A phenylalanine on a strand, near a histidine and a run of alanine-rich helix and loop, is the landmark of this site. The target is a putative type 11 methyltransferase from Xylariaceae, possibly a single domain, and the binder is an antibody Fv.

Target sequence: MGTGNNFVTRARSCCDPGDLQAVYAEWADTYDDDLRTGTHNYVAPSIVAETACRLGDYGKGRVLDAGCGTGLVGAALAAAGAAAIHGLDVSPHMLRVAERSGAYQAVFLDDLTREISRPSQFYDLVTCVGTFTHGHVGPIPALRELVRVVRANGHIVATILEGIWLPGGFETEIDKMQAEGLIRVVSSELKHYLLGQDKAYVLVLQRCDAV

Starting design: VH: QVQLQESGPGLVAPSQSLSITCTVSGFSLTKYIVNWVRQPPGKGLEWLGMIQIFGGALYNSALKSRLSISKDNSKSQVFLKMNSLHTDDTARYYCARAQYQGLDYWGQGTTVTVSS VL: DIVLTQSPASLSASVGETVTITCRASGNVYNLLAWYQQKQGKSPQLLVYYADNLADGVPSRFSGSGSGTQYSLKINSLQPDDFGSYYCQHSFDGSTFGGGTKLEIK

The structures are models, and every effect on binding is a computed judgment rather than a measurement. HC and LC mark the binder's heavy and light chains, each numbered sequentially. Each trial is compared with the baseline, the best design so far.

Trial 1. True or false: LC S91T + F92D + D93N is predicted to favor binding.

Result: False; it is predicted to disfavor binding strongly. In the baseline's CDR-L3, LC F92 nestles against target H86, F108, P119 and F122, its backbone hydrogen-bonded to H86. LC D93 forms a salt bridge with target R62, while LC S91 only grazes Q105 and A106. The variant cannot be placed reliably. Putting a charge among rings and removing a salt bridge could both contribute.

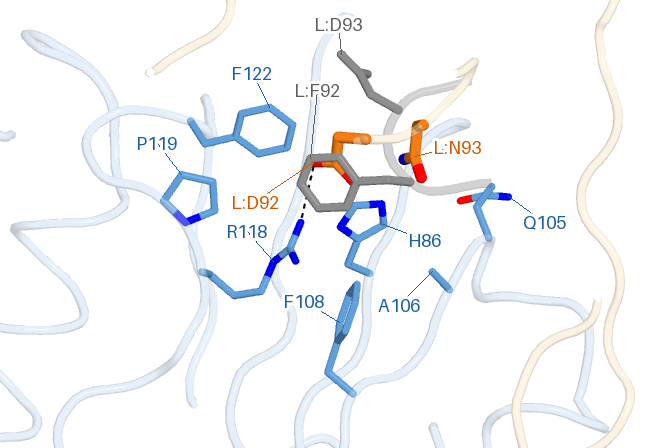
LC F92D and D93N near target H86, F108 and F122, with old side chains gray, new ones orange and target residues blue. Each close-up shows one of several predicted models, with close polar atoms joined by dashes; a bond that most other predictions lack is treated as absent in the text.

Trial 2. Would you expect HC L58P to destabilise the complex?

Result: Yes, the complex is likely much less stable. HC L58, in CDR-H2, rests on target A83 and A84, and with proline no dependable binding arrangement emerges. Proline has less reach and restricts the backbone, so it may both uncover the alanines and distort the binder.

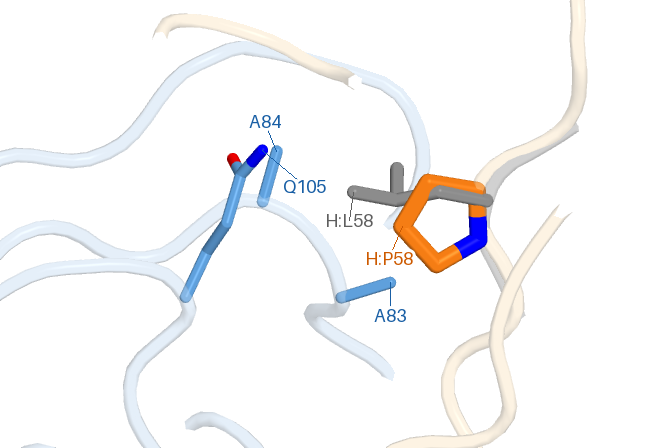
HC L58P laid onto the earlier pose, beside target A83, A84 and Q105.

Trial 3. Does HC F54L + L58F with LC Y30G cost us anything in predicted binding?

Result: Yes, a great deal is lost. HC F54 covers target helix residues A75, A78 and A79, HC L58 covers A83 and A84, and LC Y30, in CDR-L1, lies along S117, R118 and P119. All these surfaces change together and the variant's position becomes uncertain, so no single mutation can be blamed.

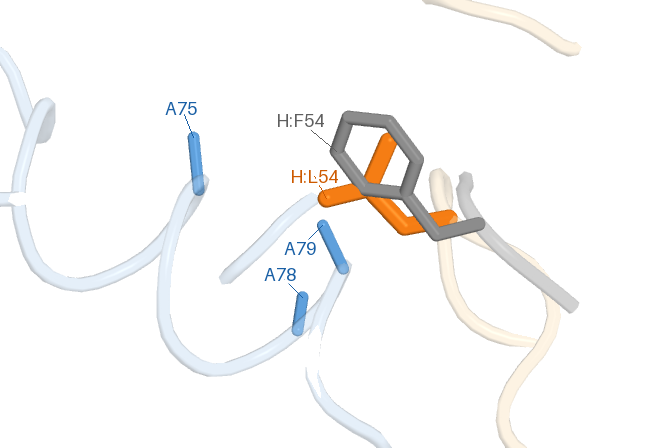
HC F54L laid onto the earlier pose, beside target A75, A78 and A79.

Trial 4. After HC F54L with LC Y30M, how well is this binder expected to bind?

Result: Probably far less well than before. The model finds no convincing fit. Both replacements are hydrophobic, but neither offers a flat ring, which may matter for covering the target's alanine helix or its S117 loop.

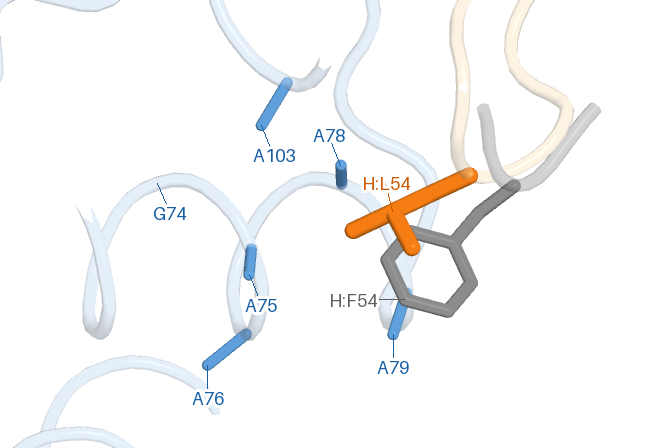
HC F54L laid onto the earlier pose, near target A75, A78, A79 and A103.

Trial 5. If the baseline acquires HC F54M + L58F + Q101K, which way does predicted binding move?

Result: Sharply downward, most likely. HC Q101, in CDR-H3, hydrogen-bonds to target E99 through both backbone and side chain, and touches A106. Lysine might seem a natural partner for that glutamate, but the variant has no settled placement. Because both CDR-H2 alanine contacts change too, lysine's own effect is unknown.

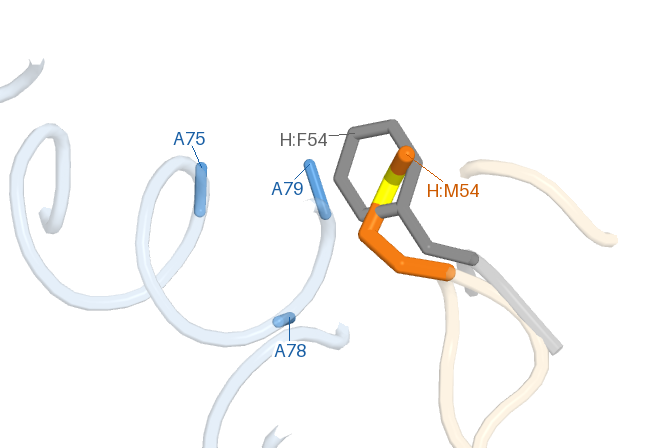
HC F54M laid onto the earlier pose, facing target A75, A78 and A79.

Trial 6. Is LC F92R likely to be harmful to binding?

Result: Yes, likely very harmful. This mutation alone leaves the model unsure how the partners meet. The patch around target F108, P119 and F122 is largely nonpolar, with R118 nearby, so it probably accommodates a charged side chain poorly. That would also fit the aspartate of trial 1.

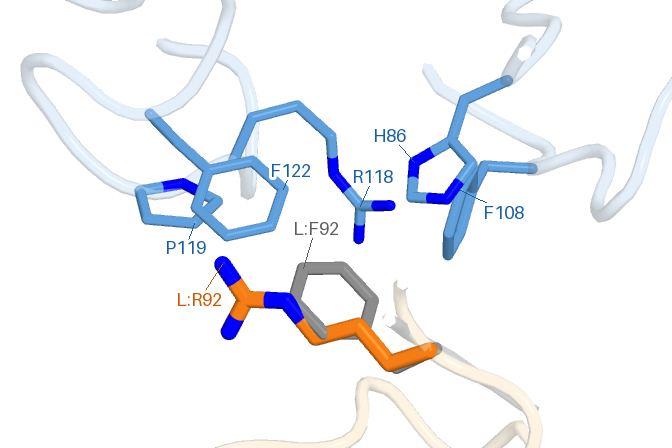
LC F92R laid onto the earlier pose, among target H86, F108, R118, P119 and F122.

Trial 7. True or false: HC K31Q + L58T with LC Y30D is predicted to favor binding.

Result: False; predicted binding drops steeply. HC K31 only brushes target R100, S101 and G102, whereas HC L58 and LC Y30 make firmer contacts. Their smaller, more polar replacements plausibly give up useful surface, but the modelled complex is too uncertain to show it.

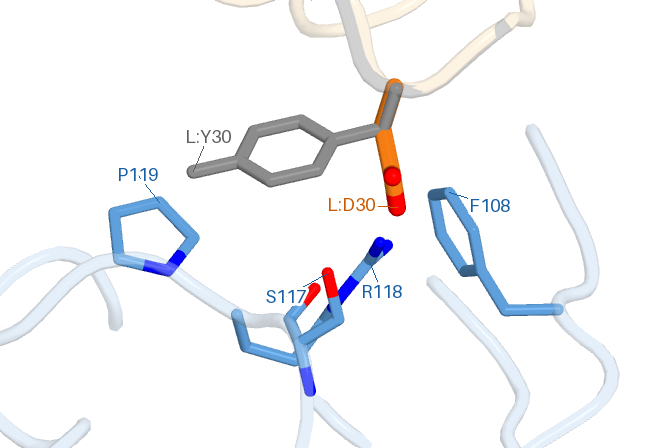
LC Y30D laid onto the earlier pose, beside target S117, R118 and P119.

Trial 8. Would you expect LC Y30H + L32Y to destabilise the complex?

Result: Yes, the complex is likely destabilised, though less severely than in the earlier trials. LC L32 sits against target A106 and F108, where tyrosine may be too bulky. Histidine keeps a ring by the target's S117 loop, but a smaller one. With no trustworthy placement, both explanations remain conjecture.

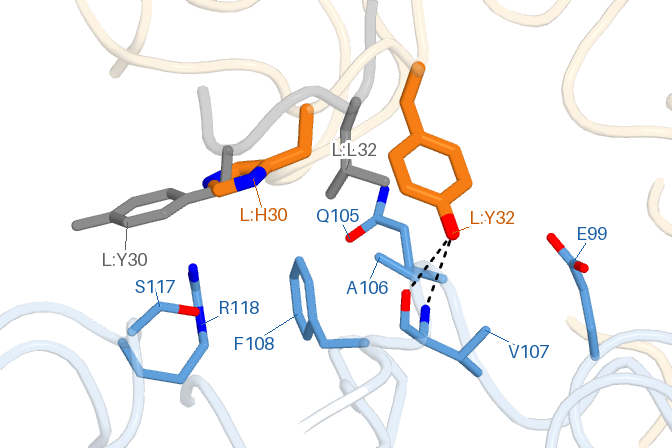
LC L32Y and Y30H near target A106, F108, S117 and R118.

Trial 9. Does HC F54L + Q99Y with LC L32I cost us anything in predicted binding?

Result: Yes, the loss is large, and the variant does not dock convincingly. HC Q99 scarcely reaches target E99 and R100, so tyrosine adds bulk at the interface's edge. Isoleucine at LC 32 changes the shape presented to target F108. The loss of the HC F54 ring is a recurring suspect, though never tested alone.

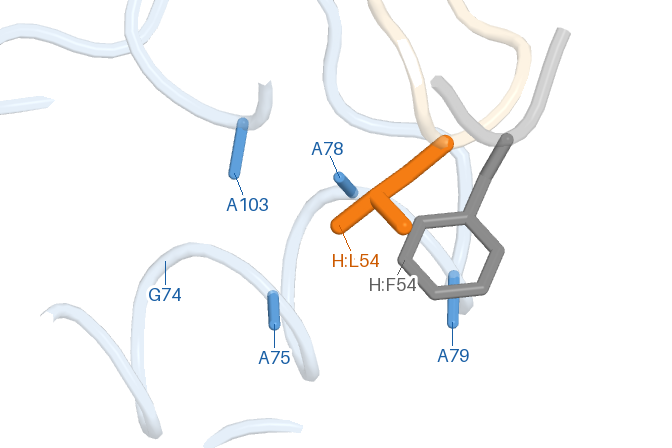
HC F54L laid onto the earlier pose, next to target A75, A78 and A79.

Trial 10. After HC I33R + I53V + A98I, how well is this binder expected to bind?

Result: Probably better than before, and this becomes the baseline. In CDR-H1, HC I33 simply leans on target G102, whereas arginine hydrogen-bonds to the backbone of Y104 and Q105. Its long side chain and hydrogen-bond donors suit exposed loop carbonyls. HC V53 keeps the G102 contact but gives up S101 and A103, and HC 98 has no lasting target contact in either form.

Nearby, HC F54 gains target G102 and A103, and HC Q52 exchanges its bond to the A82 backbone for one to A83. LC L32 loses target A106. Arginine is a plausible source of the gain, but the mutations are not separated.

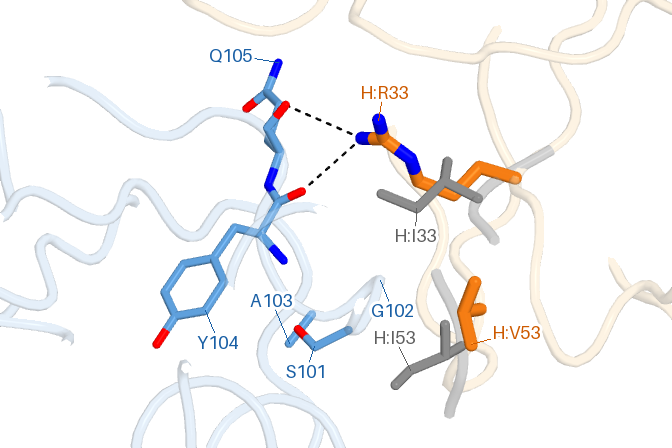
HC I33R and I53V beside target G102, A103, Y104 and Q105.

Trial 11. If the baseline acquires HC Q99E with LC F92V, which way does predicted binding move?

Result: Upward, most likely, and both mutations are carried forward. LC V92 retains the backbone bond to target H86 and the F108 contact, while dropping the packing against H86, P119 and F122. LC Y30 leaves target P119 and gains hydrogen bonds to R118 and the S117 backbone, though LC G94 loses its bond to Q105. The smaller, still nonpolar valine may let CDR-L1 settle differently. HC 99 makes no consistent contact before or after in this comparison, although its new charge could complement target R100.

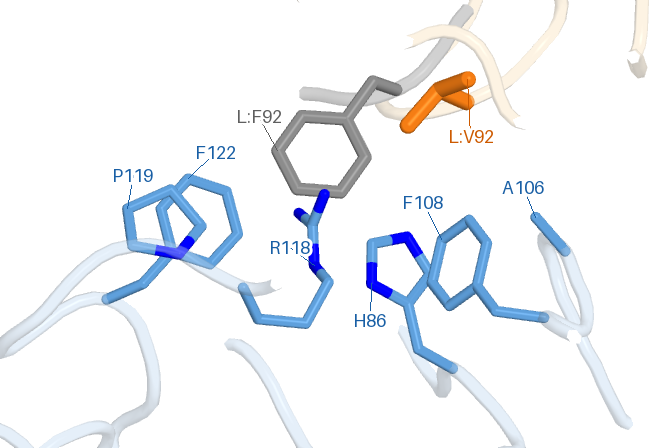
LC F92V among target H86, F108, P119 and F122.

Trial 12. Is HC Q52N likely to be harmful to binding?

Result: No, likely beneficial, and it joins the baseline. HC Q52 hydrogen-bonds to the target A83 backbone, while the shorter asparagine only skims A82, A83, G102 and A103. Elsewhere, HC R33 takes over the G102 contact from HC F54, and LC G94 regains its backbone bond to target Q105. Shortening the side chain may let its neighbors seat better, outweighing the lost bond.

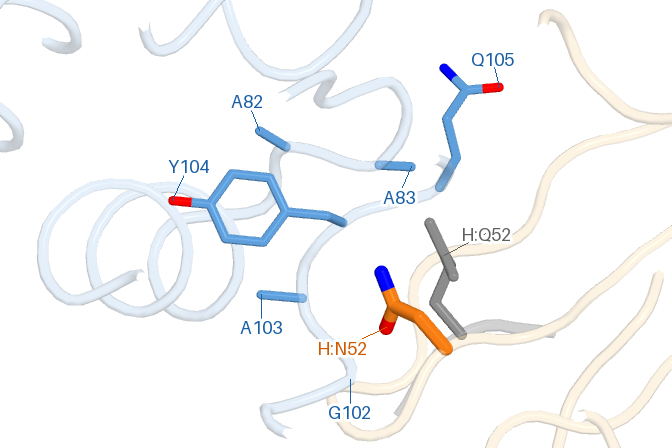
HC Q52N near target A82, A83, G102 and A103.

Trial 13. True or false: HC N52P is predicted to favor binding.

Result: False; it is predicted to disfavor binding heavily. The model no longer places the binder with confidence. Since asparagine touches the target so lightly, the likelier cause is proline reshaping CDR-H2, which carries HC V53 and F54.

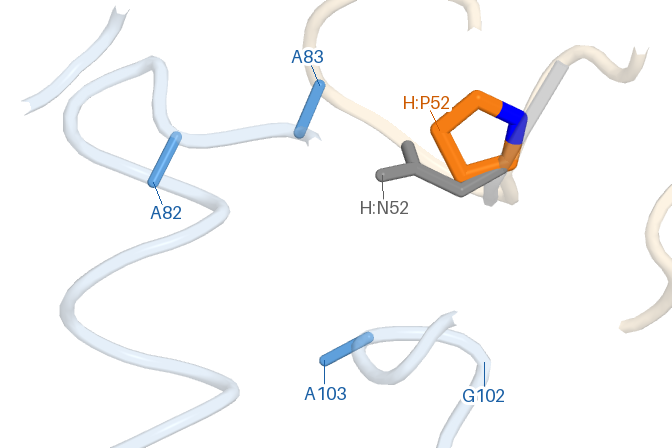
HC N52P laid onto the earlier pose, near target A82, A83, G102 and A103.

Trial 14. Would you expect HC Y100F to destabilise the complex?

Result: No, stability likely stays about the same, and the baseline keeps tyrosine. HC Y100 now makes only glancing contact with target E99, while phenylalanine lies against R100. The hydroxyl appears dispensable, and the new contact brings no clear advantage.

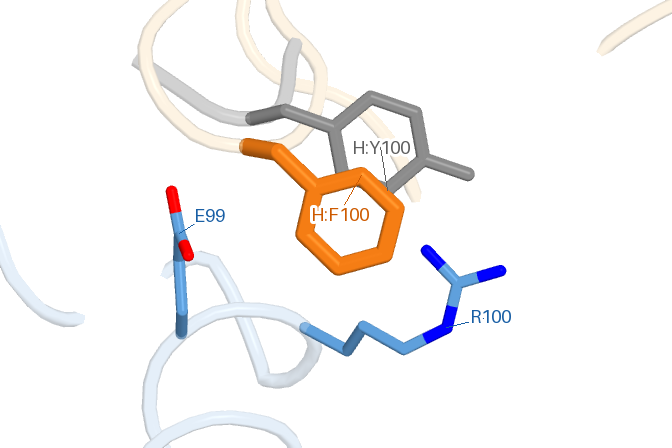
HC Y100F beside target E99 and R100.

Trial 15. Does HC Y100F with LC S91Y + V92F cost us anything in predicted binding?

Result: Yes, binding is expected to weaken, so the baseline stands. HC F100 meets target R96 and R100, LC Y91 adds a backbone bond to Q105, and LC F92 recovers its packing on H86, P119 and F122. LC Y30 and L32 regain target P119 and A106, respectively. However, LC Y30 loses its hydrogen bonds to target S117 and R118, and LC Y50 loses one to E99. As HC Y100F alone is neutral, the added CDR-L3 bulk probably disturbs these polar contacts.

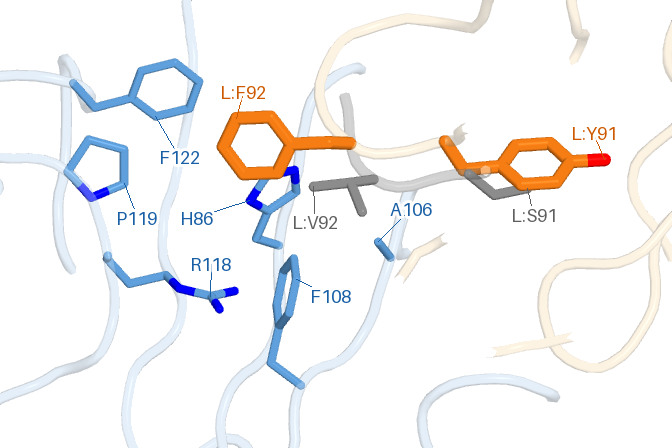
LC V92F and S91Y near target H86, F108, P119 and F122.

The best design is the one from trial 12, carrying HC I33R + Q52N + I53V + A98I + Q99E with LC F92V. It is predicted to bind far better than the start, with a confidently modelled interface. In this final model, HC E99 does form a salt bridge with target R100, and LC D93 pairs with R118.

Final design: VH: QVQLQESGPGLVAPSQSLSITCTVSGFSLTKYRVNWVRQPPGKGLEWLGMINVFGGALYNSALKSRLSISKDNSKSQVFLKMNSLHTDDTARYYCARIEYQGLDYWGQGTTVTVSS VL: DIVLTQSPASLSASVGETVTITCRASGNVYNLLAWYQQKQGKSPQLLVYYADNLADGVPSRFSGSGSGTQYSLKINSLQPDDFGSYYCQHSVDGSTFGGGTKLEIK

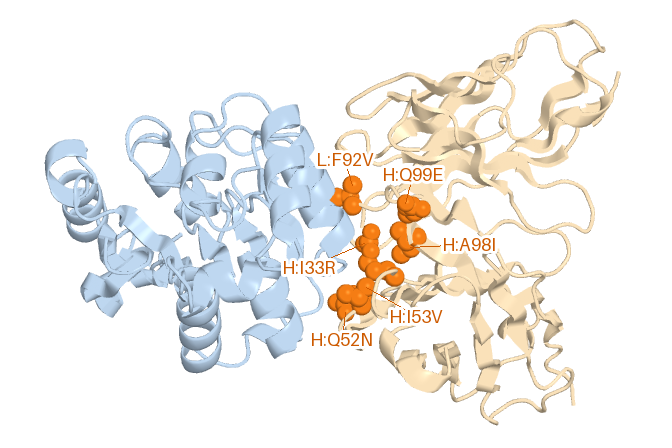
The final complex, with the target pale blue, the binder pale orange and side chains that differ from the start as orange spheres.

The predictions favor nonpolar cover for the target's alanines, with HC F54 over A75, A78 and A79 and HC L58 over A83 and A84. Along the target's G102 to Q105 loop, they favor a long hydrogen-bond donor, HC R33, beside the compact HC N52 and V53. The best design answers target E99 with HC Q101 and LC Y50, and the target's arginines with the acidic HC E99 and LC D93.

Around target F108, the models prefer moderately sized hydrophobic residues, LC L32 and V92, with LC Y30 supplying a ring and hydrogen bonds at the S117 loop. Several of these preferences rest on combined mutations. The clearest things to avoid are proline at HC 52 or 58 and charge at LC 92. Replacing HC F54 or LC Y30 also looks risky, as does extra CDR-L3 bulk that gains packing at the expense of neighboring hydrogen bonds.